Target, a DUF4007 domain-containing protein from Pseudomonadota: MTELRQALLTQLGFRFGINGPHAARTMMLDDLRVLMTNTQPQATRADYIAAVLDSNVLGKPTRKSRELALRHMATLYALEPLNPIFRALRRLWSLNEAAQPMLALSVALARDPLLRSTQAFVLAQPEGTPMPRNNLENFLNTSYPERFSPASLKSFAQNVAGTWTAAGLLQGRVRKFRSLPQIHPESIAMLLFLSFLEGRTGQRLFSSEWLSLFSVSQDELESLTSTASHRGLLVFMNAGGVKELRFPSYLRPEEEQIRQEVSHVV
Binder, the starting nanobody (VHH): DVQLQESGGGLVQAGGSLRLSCAASGSTSSILVMGWWRQAPGKEREFVARIFSTGDIALADSVKGRFTISIDSAENTLALQMNRLKPEDTAVYYCFAFKMDTYWGQGTQVTVSS

The two are predicted to dock like this:
């Protein structure tokens, strides 16, 4: 990926680099649920800061722990209405509680390069496969050398296992096994939107790496996309095999210009 | 389940080129990543290059611009093209493949004389 492409995607709300929030914590799904419940859909960055630091909606025992939680969640989810990925998260969040784990995972993958580095390993494993932490550690050490110290690798593997479990791609408490996540129209809308931000259009939206998080056929993906369209989450038209997807009101005009520029950069 | 056989090692003068190959056999479906590590005498193994089944490539900084990694998916054969070789490239080169665990070849010696 070129530096220009990364810069454009960063302006659309993606994060890149060698570090990420999962070095320290999971995606903190329960805390995100509490924060979203205790803020309005139109909340500003200042409102999220006040909710966590002043109102202590997350119930942390010290101001230091409130500050650390805020920093982690702001890095991971942005907590910023100027970020189009976070706006999409707020847009879809309250529509279906069952979709929230995958919505949170989708944003976490878009914004945490450390979590992103584990996706290929998890998705390659068939349903029911035992997923011991040592195998993840070996994968990371062999495939991403010098990325992790020995101590940080163990802590990171624990955090990512927790995140993938919360999203439903792993199952189990101590011993983890590969599982298949629940599929919802809201999750499909978010994944298609992320594929759209990366410059894909038409049929190519369905073949993106984002949709590989679900183990379903092309026909099932299109059926779920039609359901999402009927619910007003996006506009999907299929005329004689020509597919069009639009995301009305998801992007501001200046953001749409950046998205169009992404489609012209390799 | 996966057996790896390296070939193409040998002795070469500084500035020369070698091409290493690694043939994968056995249960080779669903191999996620293949690549190379090397070990010089008295040193720990170090990463050289790897390629994911998706085509994503990484090389160590010390070999960028000189080495190229590729895979022939029809033959399940991994290749490492090594150009402008230096004496510090002298090592045993190990092929690896990752499926559910890591599989290693026995290694091939590369010796670069000045």
């Amino acid at each position: 990926m070129t530096e220009l492409r990364q810069a454009l995607l960063t302006q659309l709300g993606f994060r890149f680099g060698i570090n990420g929030p999962h070095a320290a914590r999971t995606m903190m799904l329960d805390d995100l649920r509490v924060l979203m419940t205790n803020t309005q859909p139109q909340a500003t960055r200042a409102d999220y800061i006040a909710a966590v630091l002043d109102s202590n909606v997350l119930g942390k025992p010290t101001r230091k722990s409130r500050e650390l939680a805020l920093r982690h969640m702001a890095t991971l989810y942005a907590l910023e209405p100027l970020n189009p990925i976070f706006r999409a998260l707020r847009r879809l969040w309250s529509l279906n509680e069952a979709a929230q784990p995958m919505l949170a995972l989708s944003v976490a993958l878009a914004r945490d390069p450390l979590l992103r580095s584990t996706q290929a390993f998890v998705l390659a494993q068939p349903e029911g496969t035992p997923m011991p932490r040592n195998n993840l550690e070996n994968f990371l050490n062999t495939s991403y050398p010098e990325r992790f110290s020995p101590a940080s690798l163990k802590s990171f593997a624990q955090n990512v296992a927790g995140t993938w479990t919360a999203a439903g791609l792993l199952q189990g408490r101590v011993r983890k096994f590969r599982s298949l996540p629940q599929i919802h129209p809201e999750s499909i809308a978010m994944l298609l939107f992320l594929s759209f931000l990366e410059g894909r259009t038409g049929q190519r939206l369905f073949s993106s790496e984002w949709l590989s998080l679900f183990s379903v056929s092309q026909d099932e993906l299109e059926s779920l996309t039609s359901t999402a369209s009927h619910r007003g989450l996006l506009v999907f038209m299929n005329a004689g095999g020509v597919k069009e997807l639009r995301f009305p009101s998801y992007l501001r005009p200046e953001e749409e210009q950046i998205r169009q520029e992404v489609s012209h950069v390799v | 389940d996966v057996q790896l056989q390296e070939s193409g090692g040998g002795l070469v003068q500084a500035g020369g080129s070698l091409r290493l190959s690694c043939a994968a056999s056995g249960s080779t479906s669903s191999i996620l990543v293949m690549g190379w590590w090397r070990q010089a005498p008295g040193k720990e193994r170090e990463f050289v290059a790897r390629i994911f089944s998706t085509g994503d490539i990484a090389l160590a900084d010390s070999v960028k611009g000189r080495f190229t990694i590729s895979i022939d998916s029809a033959e399940n054969t991994l290749a490492l093209q090594m150009n402008r070789l230096k004496p510090e490239d002298t090592a045993v080169y190990y092929c690896f493949a990752f499926k559910m665990d890591t599989y290693w070849g026995q290694g091939t010696q590369v010796t670069v004389s000045s």

No assay stands behind what follows: structures and effects on binding alike were computed by a model, not measured. Residues are numbered sequentially along each chain shown, not by an antibody scheme.

The nanobody was modelled against a mostly helical patch of the target. One helical stretch supplied Arg116, Ser117, Ala120, Phe121 and Ala124; another supplied Asn138, Phe139, Thr142 and Ser143, and ran into a loop of Tyr144, Pro145 and Glu146. The patch is thus largely greasy, with polar groups along its edge. In the starting design, binder Leu32 (CDR1) lay against target Ala120, Ala124 and Phe139, and binder Phe52 (CDR2) against Ala120, Phe139, Ser143 and Tyr144. From CDR3, binder Phe96 met Thr142, Phe98 met Phe121 and Phe139, and Met100 touched Thr129 while its backbone hydrogen-bonded to Asn135. Framework residues Trp37 and Phe47 leaned on Pro145, and the side chain of Arg50 (CDR2) hydrogen-bonded to the backbone of Ser143.

The first candidate carried R50V, in CDR2. It is predicted to be strongly deleterious, so the starting design remained the best design so far. Arg50 had hydrogen-bonded to the backbone of target Ser143; with Val50 the model found no binding arrangement it could trust. A likely reason is that valine's side chain cannot form hydrogen bonds.

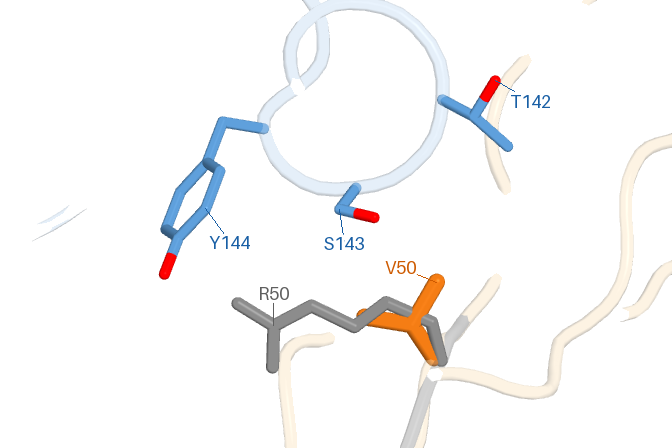
In this close-up of R50V, laid onto the earlier design's pose, the old side chain is gray, the new one orange, and target residues Thr142, Ser143 and Tyr144 are blue. Each close-up shows one of several predicted models, with close polar atoms joined by dashes; the text follows the consensus of the predictions, so the two can differ.

The next candidate carried L32I, in CDR1. Computed binding went up, and the mutation was kept. Ile32 touched the same target residues as Leu32 had: Ala120, Ala124 and Phe139. Elsewhere, binder Thr54 came to rest against target Glu209. Both side chains are greasy and equal in size, so the contacts do not really explain the gain.

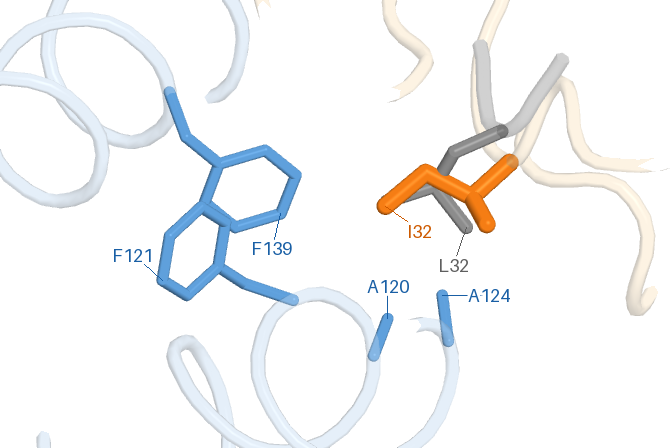
L32I in close-up, with target residues Ala120, Phe121, Ala124 and Phe139.

Two mutations came together next, T54N in CDR2 and F96Y in CDR3. The pair is predicted to be beneficial, and both were carried forward. Thr54 had only lain against target Glu209, whereas Asn54 hydrogen-bonded to it. Tyr96 kept Phe96's contact with target Thr142 and added hydrogen bonds to that residue's backbone and to Ser143. The added polar groups probably helped at this edge of the site, but the two contributions cannot be separated.

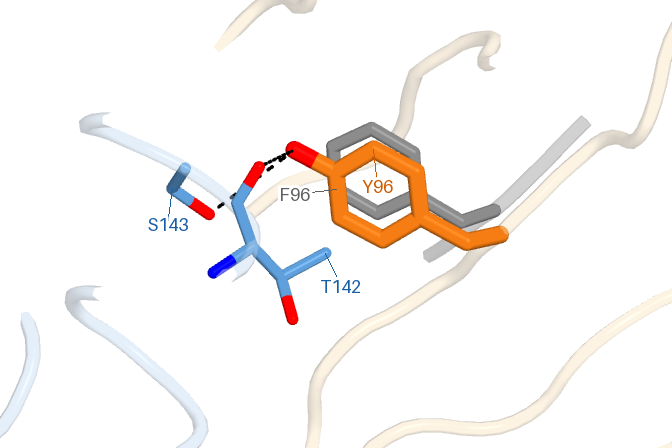
F96Y in close-up, with target residues Thr142 and Ser143.

F52L, in CDR2, was then tried alone. Computed binding went down sharply, and Phe52 stayed. Phe52 had covered target Ala120, Phe139 and Tyr144; Leu52 only grazed Ser143 and Tyr144. Binder Trp37 lost its contacts with Thr142, and Tyr96 its hydrogen bond to Ser143. The smaller, non-aromatic side chain presumably filled the space less well in this setting.

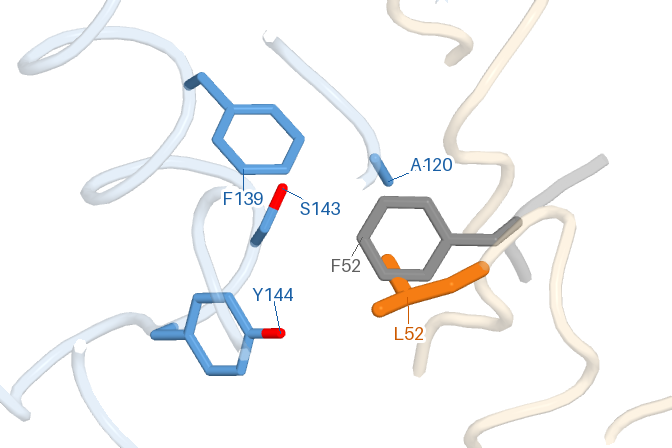
F52L in close-up, with target residues Ala120, Phe139, Ser143 and Tyr144.

A58L in CDR2 and M100L in CDR3 were combined in the following candidate. Together they are predicted to be beneficial, and both joined the best design so far. Ala58 had made no lasting contact, while Leu58 brushed target Ser143 and Pro145. Leu100 kept the contact with Gln125 and the backbone hydrogen bond to Asn135, but gave up Thr129. Leucine's extra greasy surface at position 58 may have contributed, though the pair was never split.

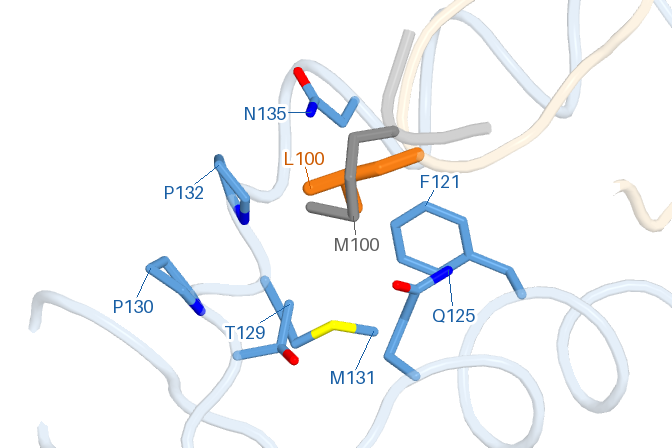
M100L in close-up, with target residues Phe121, Gln125, Thr129, Pro130, Met131, Pro132 and Asn135.

Four mutations followed at once: S30D and V33I in CDR1, F98L and L100A in CDR3. The set is predicted to be strongly deleterious, and none was kept. Ser30 had lightly touched target Ala124, and Val33 had touched Phe139 and Ser143. Phe98 had rested on Phe121 and Phe139, and Leu100 on Gln125. No trustworthy pose emerged for the variant, so the blame cannot be assigned; losing bulk at both 98 and 100 is one plausible cause.

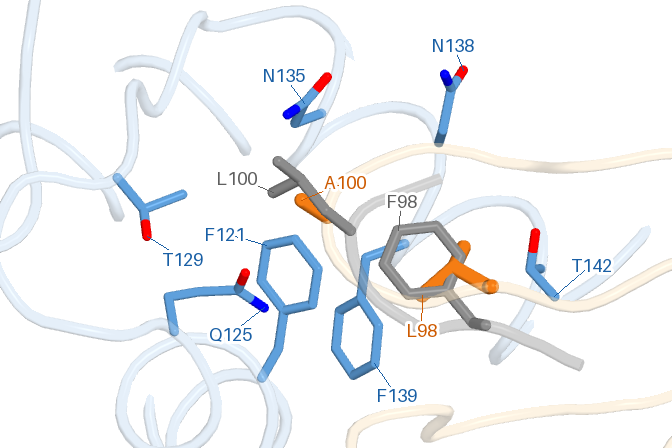
F98L and L100A in close-up, with target residues Phe121, Gln125, Thr129, Asn135, Asn138, Phe139 and Thr142.

The next candidate combined I32L in CDR1, F52L in CDR2, and Y96F and L100M in CDR3. Computed binding went up, and all four were carried forward. The modelled pose shifted. Leu32 now reached target Ala120, Phe121 and Phe139, and Leu52 left Phe139 and Tyr144 for Ser117. Phe96 kept Thr142 but lost Tyr96's hydrogen bonds, and Met100 had no steady contact. Binder Val33 gained Thr142, Phe98 exchanged Phe121 for Asn138, and Trp37 exchanged Thr142 for Glu146. F52L had failed alone in an earlier background, so its effect seems to depend on its surroundings; which partner mattered is unknown.

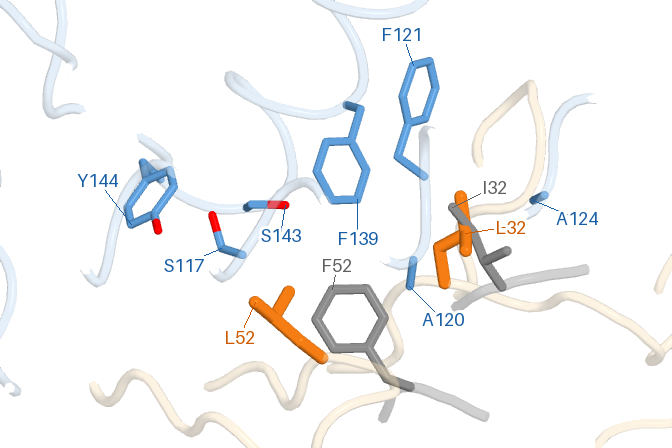
I32L and F52L in close-up, with target residues Ser117, Ala120, Phe121, Ala124, Phe139, Ser143 and Tyr144.

L32E and V33H in CDR1 were then joined by S53Y and L58Y in CDR2. The combination is predicted to be strongly deleterious, and the best design so far was unchanged. Leu32 and Val33 had covered greasy target surface around Phe139, while Ser53 and Leu58 had made only light contacts. The model could not settle on a pose. A charged glutamate facing Ala120, Phe121 and Phe139 is a likely contributor, though not an isolated one.

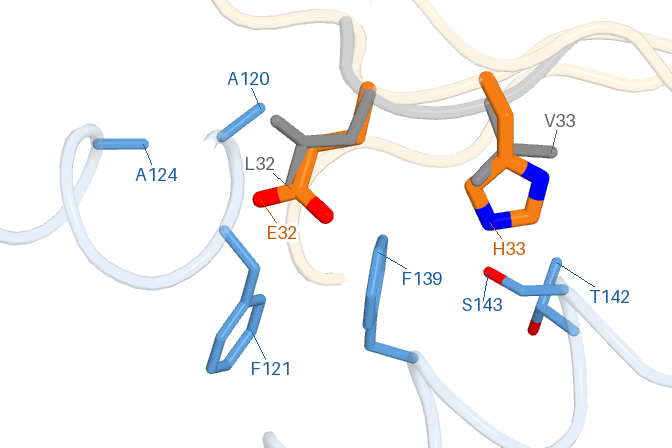
L32E and V33H in close-up, laid onto the earlier design's pose, with target residues Ala120, Phe121, Ala124, Phe139, Thr142 and Ser143.

Position 50 was revisited with R50K alone. Computed binding fell steeply, and Arg50 stayed. Arg50 had both hydrogen-bonded to the backbone of target Ser143 and lain against that residue; Lys50 gave no dependable pose. Since lysine keeps the positive charge, charge alone was apparently not enough.

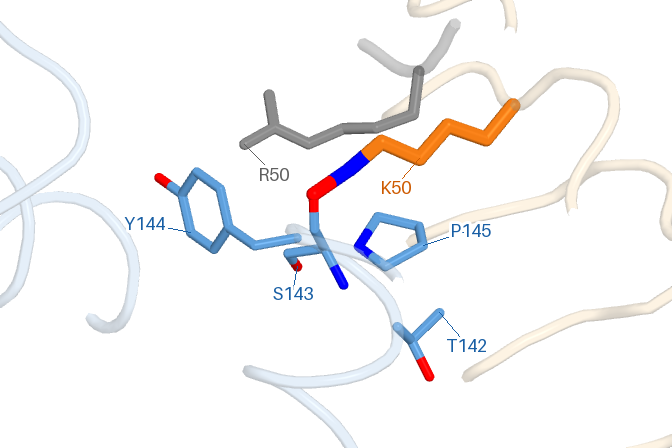
R50K in close-up, with target residues Thr142, Ser143, Tyr144 and Pro145.

F98Y, in CDR3, is predicted to be neutral, and Phe98 was retained. Tyr98 kept the contacts with target Asn138, Phe139 and Thr142 and added a hydrogen bond to the backbone of Phe139. The aromatic ring was probably what counted, with the extra hydrogen bond bringing no visible gain.

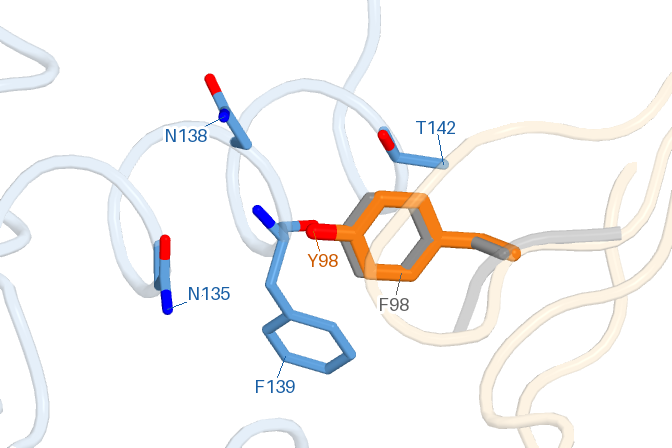
F98Y in close-up, with target residues Asn135, Asn138, Phe139 and Thr142.

N54D, in CDR2, is predicted to be deleterious, and Asn54 stayed. In the shifted pose Asn54 had lightly touched target Arg116 and Ser117; Asp54 instead sat loosely near Glu209. Leu52 moved from Ser117 to Ser143, Trp37 lost Glu146, and Met100 gained Phe121 and Asn135. Placing one acid near another is a reasonable explanation for the loss.

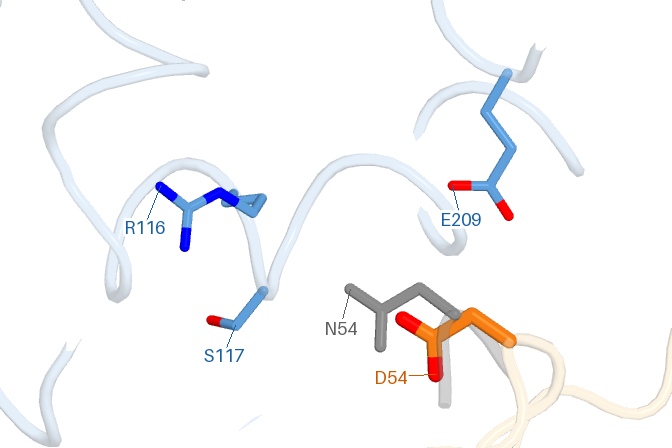
N54D in close-up, with target residues Arg116, Ser117 and Glu209.

N54T and L58I, both in CDR2, came next as a pair. Computed binding went down, and neither was kept. Thr54 held no steady contact, and Ile58 still brushed target Ser143 and Tyr144 but no longer Pro145. Leu52 again left Ser117 for Ser143, and Trp37 lost Pro145, while Met100 gained Phe121 and Gln125. Threonine's shorter side chain may have reached less well, but the two mutations were not tested apart.

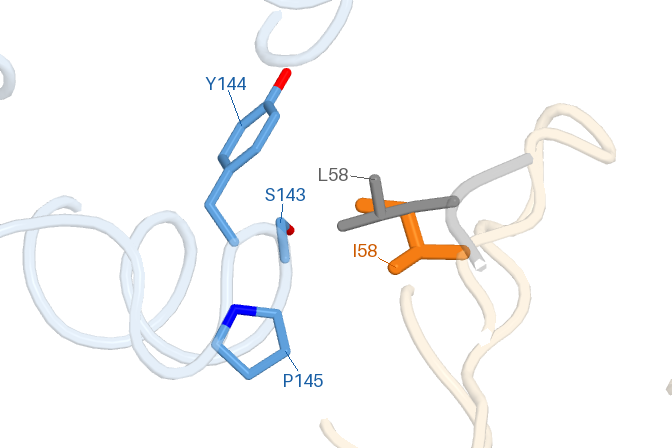
L58I in close-up, with target residues Ser143, Tyr144 and Pro145.

Another four-part candidate held L32I in CDR1, R50Y and L58W in CDR2, and F98L in CDR3. It is predicted to be strongly deleterious, and the best design so far stood. The replaced residues had touched target Ala120, Phe121 and Phe139 (Leu32), Ser143 (Arg50), Ser143 to Pro145 (Leu58), and Asn138, Phe139 and Thr142 (Phe98). No reliable pose was found. Loss of Arg50 would suffice to explain this, given the single changes there, but the others may have added to it.

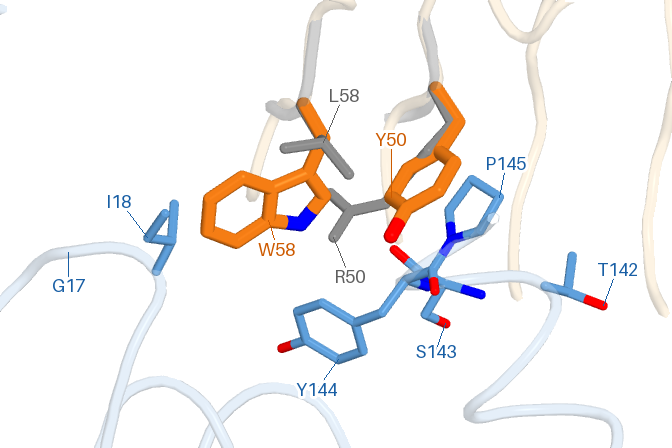
R50Y and L58W in close-up, laid onto the earlier design's pose, with target residues Gly17, Ile18, Thr142, Ser143, Tyr144 and Pro145.

R50S in CDR2 was paired with F96I in CDR3. Computed binding dropped heavily, and both were discarded. Arg50 had held target Ser143, and Phe96 had lain on Thr142; the variant had no pose worth trusting. Serine is polar but much shorter than arginine, which probably matters, although F96I cannot be cleared.

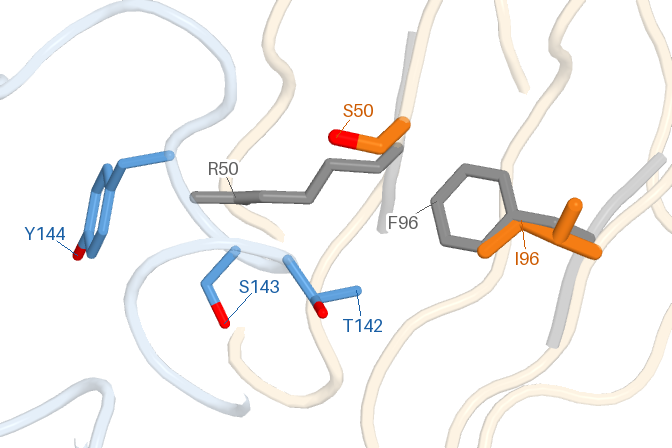
R50S and F96I in close-up, with target residues Thr142, Ser143 and Tyr144.

The last candidate carried L52D, in CDR2. It is predicted to be strongly deleterious, and Leu52 stayed. Leu52 had rested on target Ser117, but Asp52 found no steady contact. Val33 lost Phe139 and Trp37 lost Glu146, while Phe98 and Met100 gained Phe121, and Met100 also Gln125. A charged side chain in place of a greasy one is the likely cause.

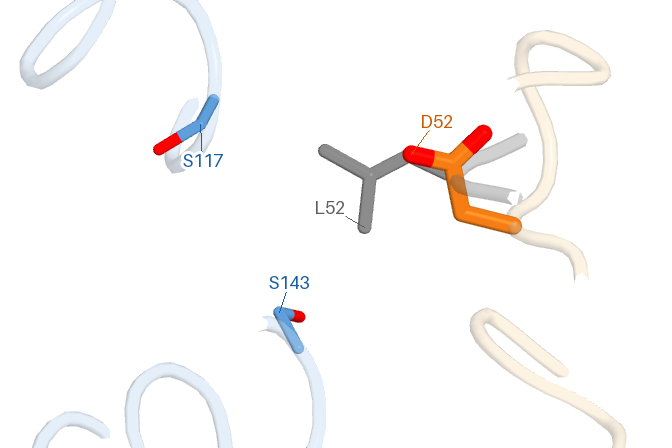
L52D in close-up, with target residues Ser117 and Ser143.

The best design overall was therefore the one that first combined Leu32, Leu52, Phe96 and Met100 with the earlier Asn54 and Leu58. Positions 32, 96 and 100 had returned to their original residues, so it differs from the start only by F52L, T54N and A58L. Its computed binding is far better than the starting design's.

Final design: DVQLQESGGGLVQAGGSLRLSCAASGSTSSILVMGWWRQAPGKEREFVARILSNGDILLADSVKGRFTISIDSAENTLALQMNRLKPEDTAVYYCFAFKMDTYWGQGTQVTVSS

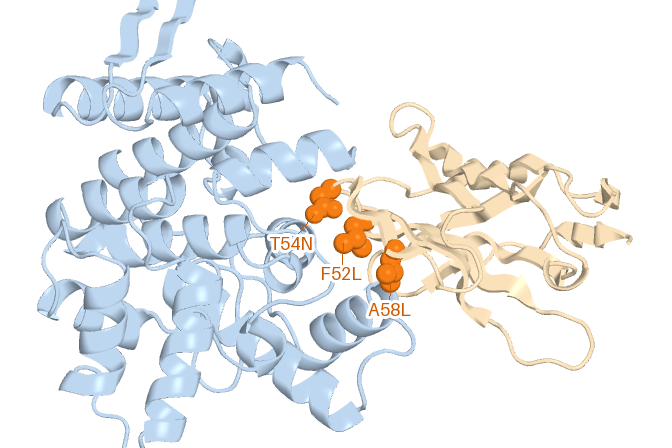
The whole final complex, with the target pale blue, the binder pale orange, and the side chains that differ from the start shown as orange spheres.

For this target, the predictions favor a greasy center anchored by one arginine. Arg50 is the clearest requirement: valine and lysine each failed alone, and tyrosine and serine failed in combinations, so neither charge nor polarity by itself seems to replace it at Ser143. Position 32 favors leucine or isoleucine against Ala120 and Phe139, with the choice between them depending on context; glutamate there appeared only in a failed group. Position 98 favors an aromatic ring, phenylalanine or tyrosine, over Phe139, while leucine occurred only in failed sets. Position 96 accepted either of those aromatics beside Thr142, and isoleucine was seen only alongside the loss of Arg50.

Position 52 calls for a greasy side chain, but phenylalanine and leucine suit different surroundings, and aspartate is best avoided. At 54, asparagine looks preferable to aspartate, and perhaps to threonine. Leucine at 58 is favored more tentatively, because every change there came with others. Above all, the predictions advise against giving up Arg50 or putting acidic side chains against the greasy surface, and they suggest retesting a failed mutation once its neighbors have changed.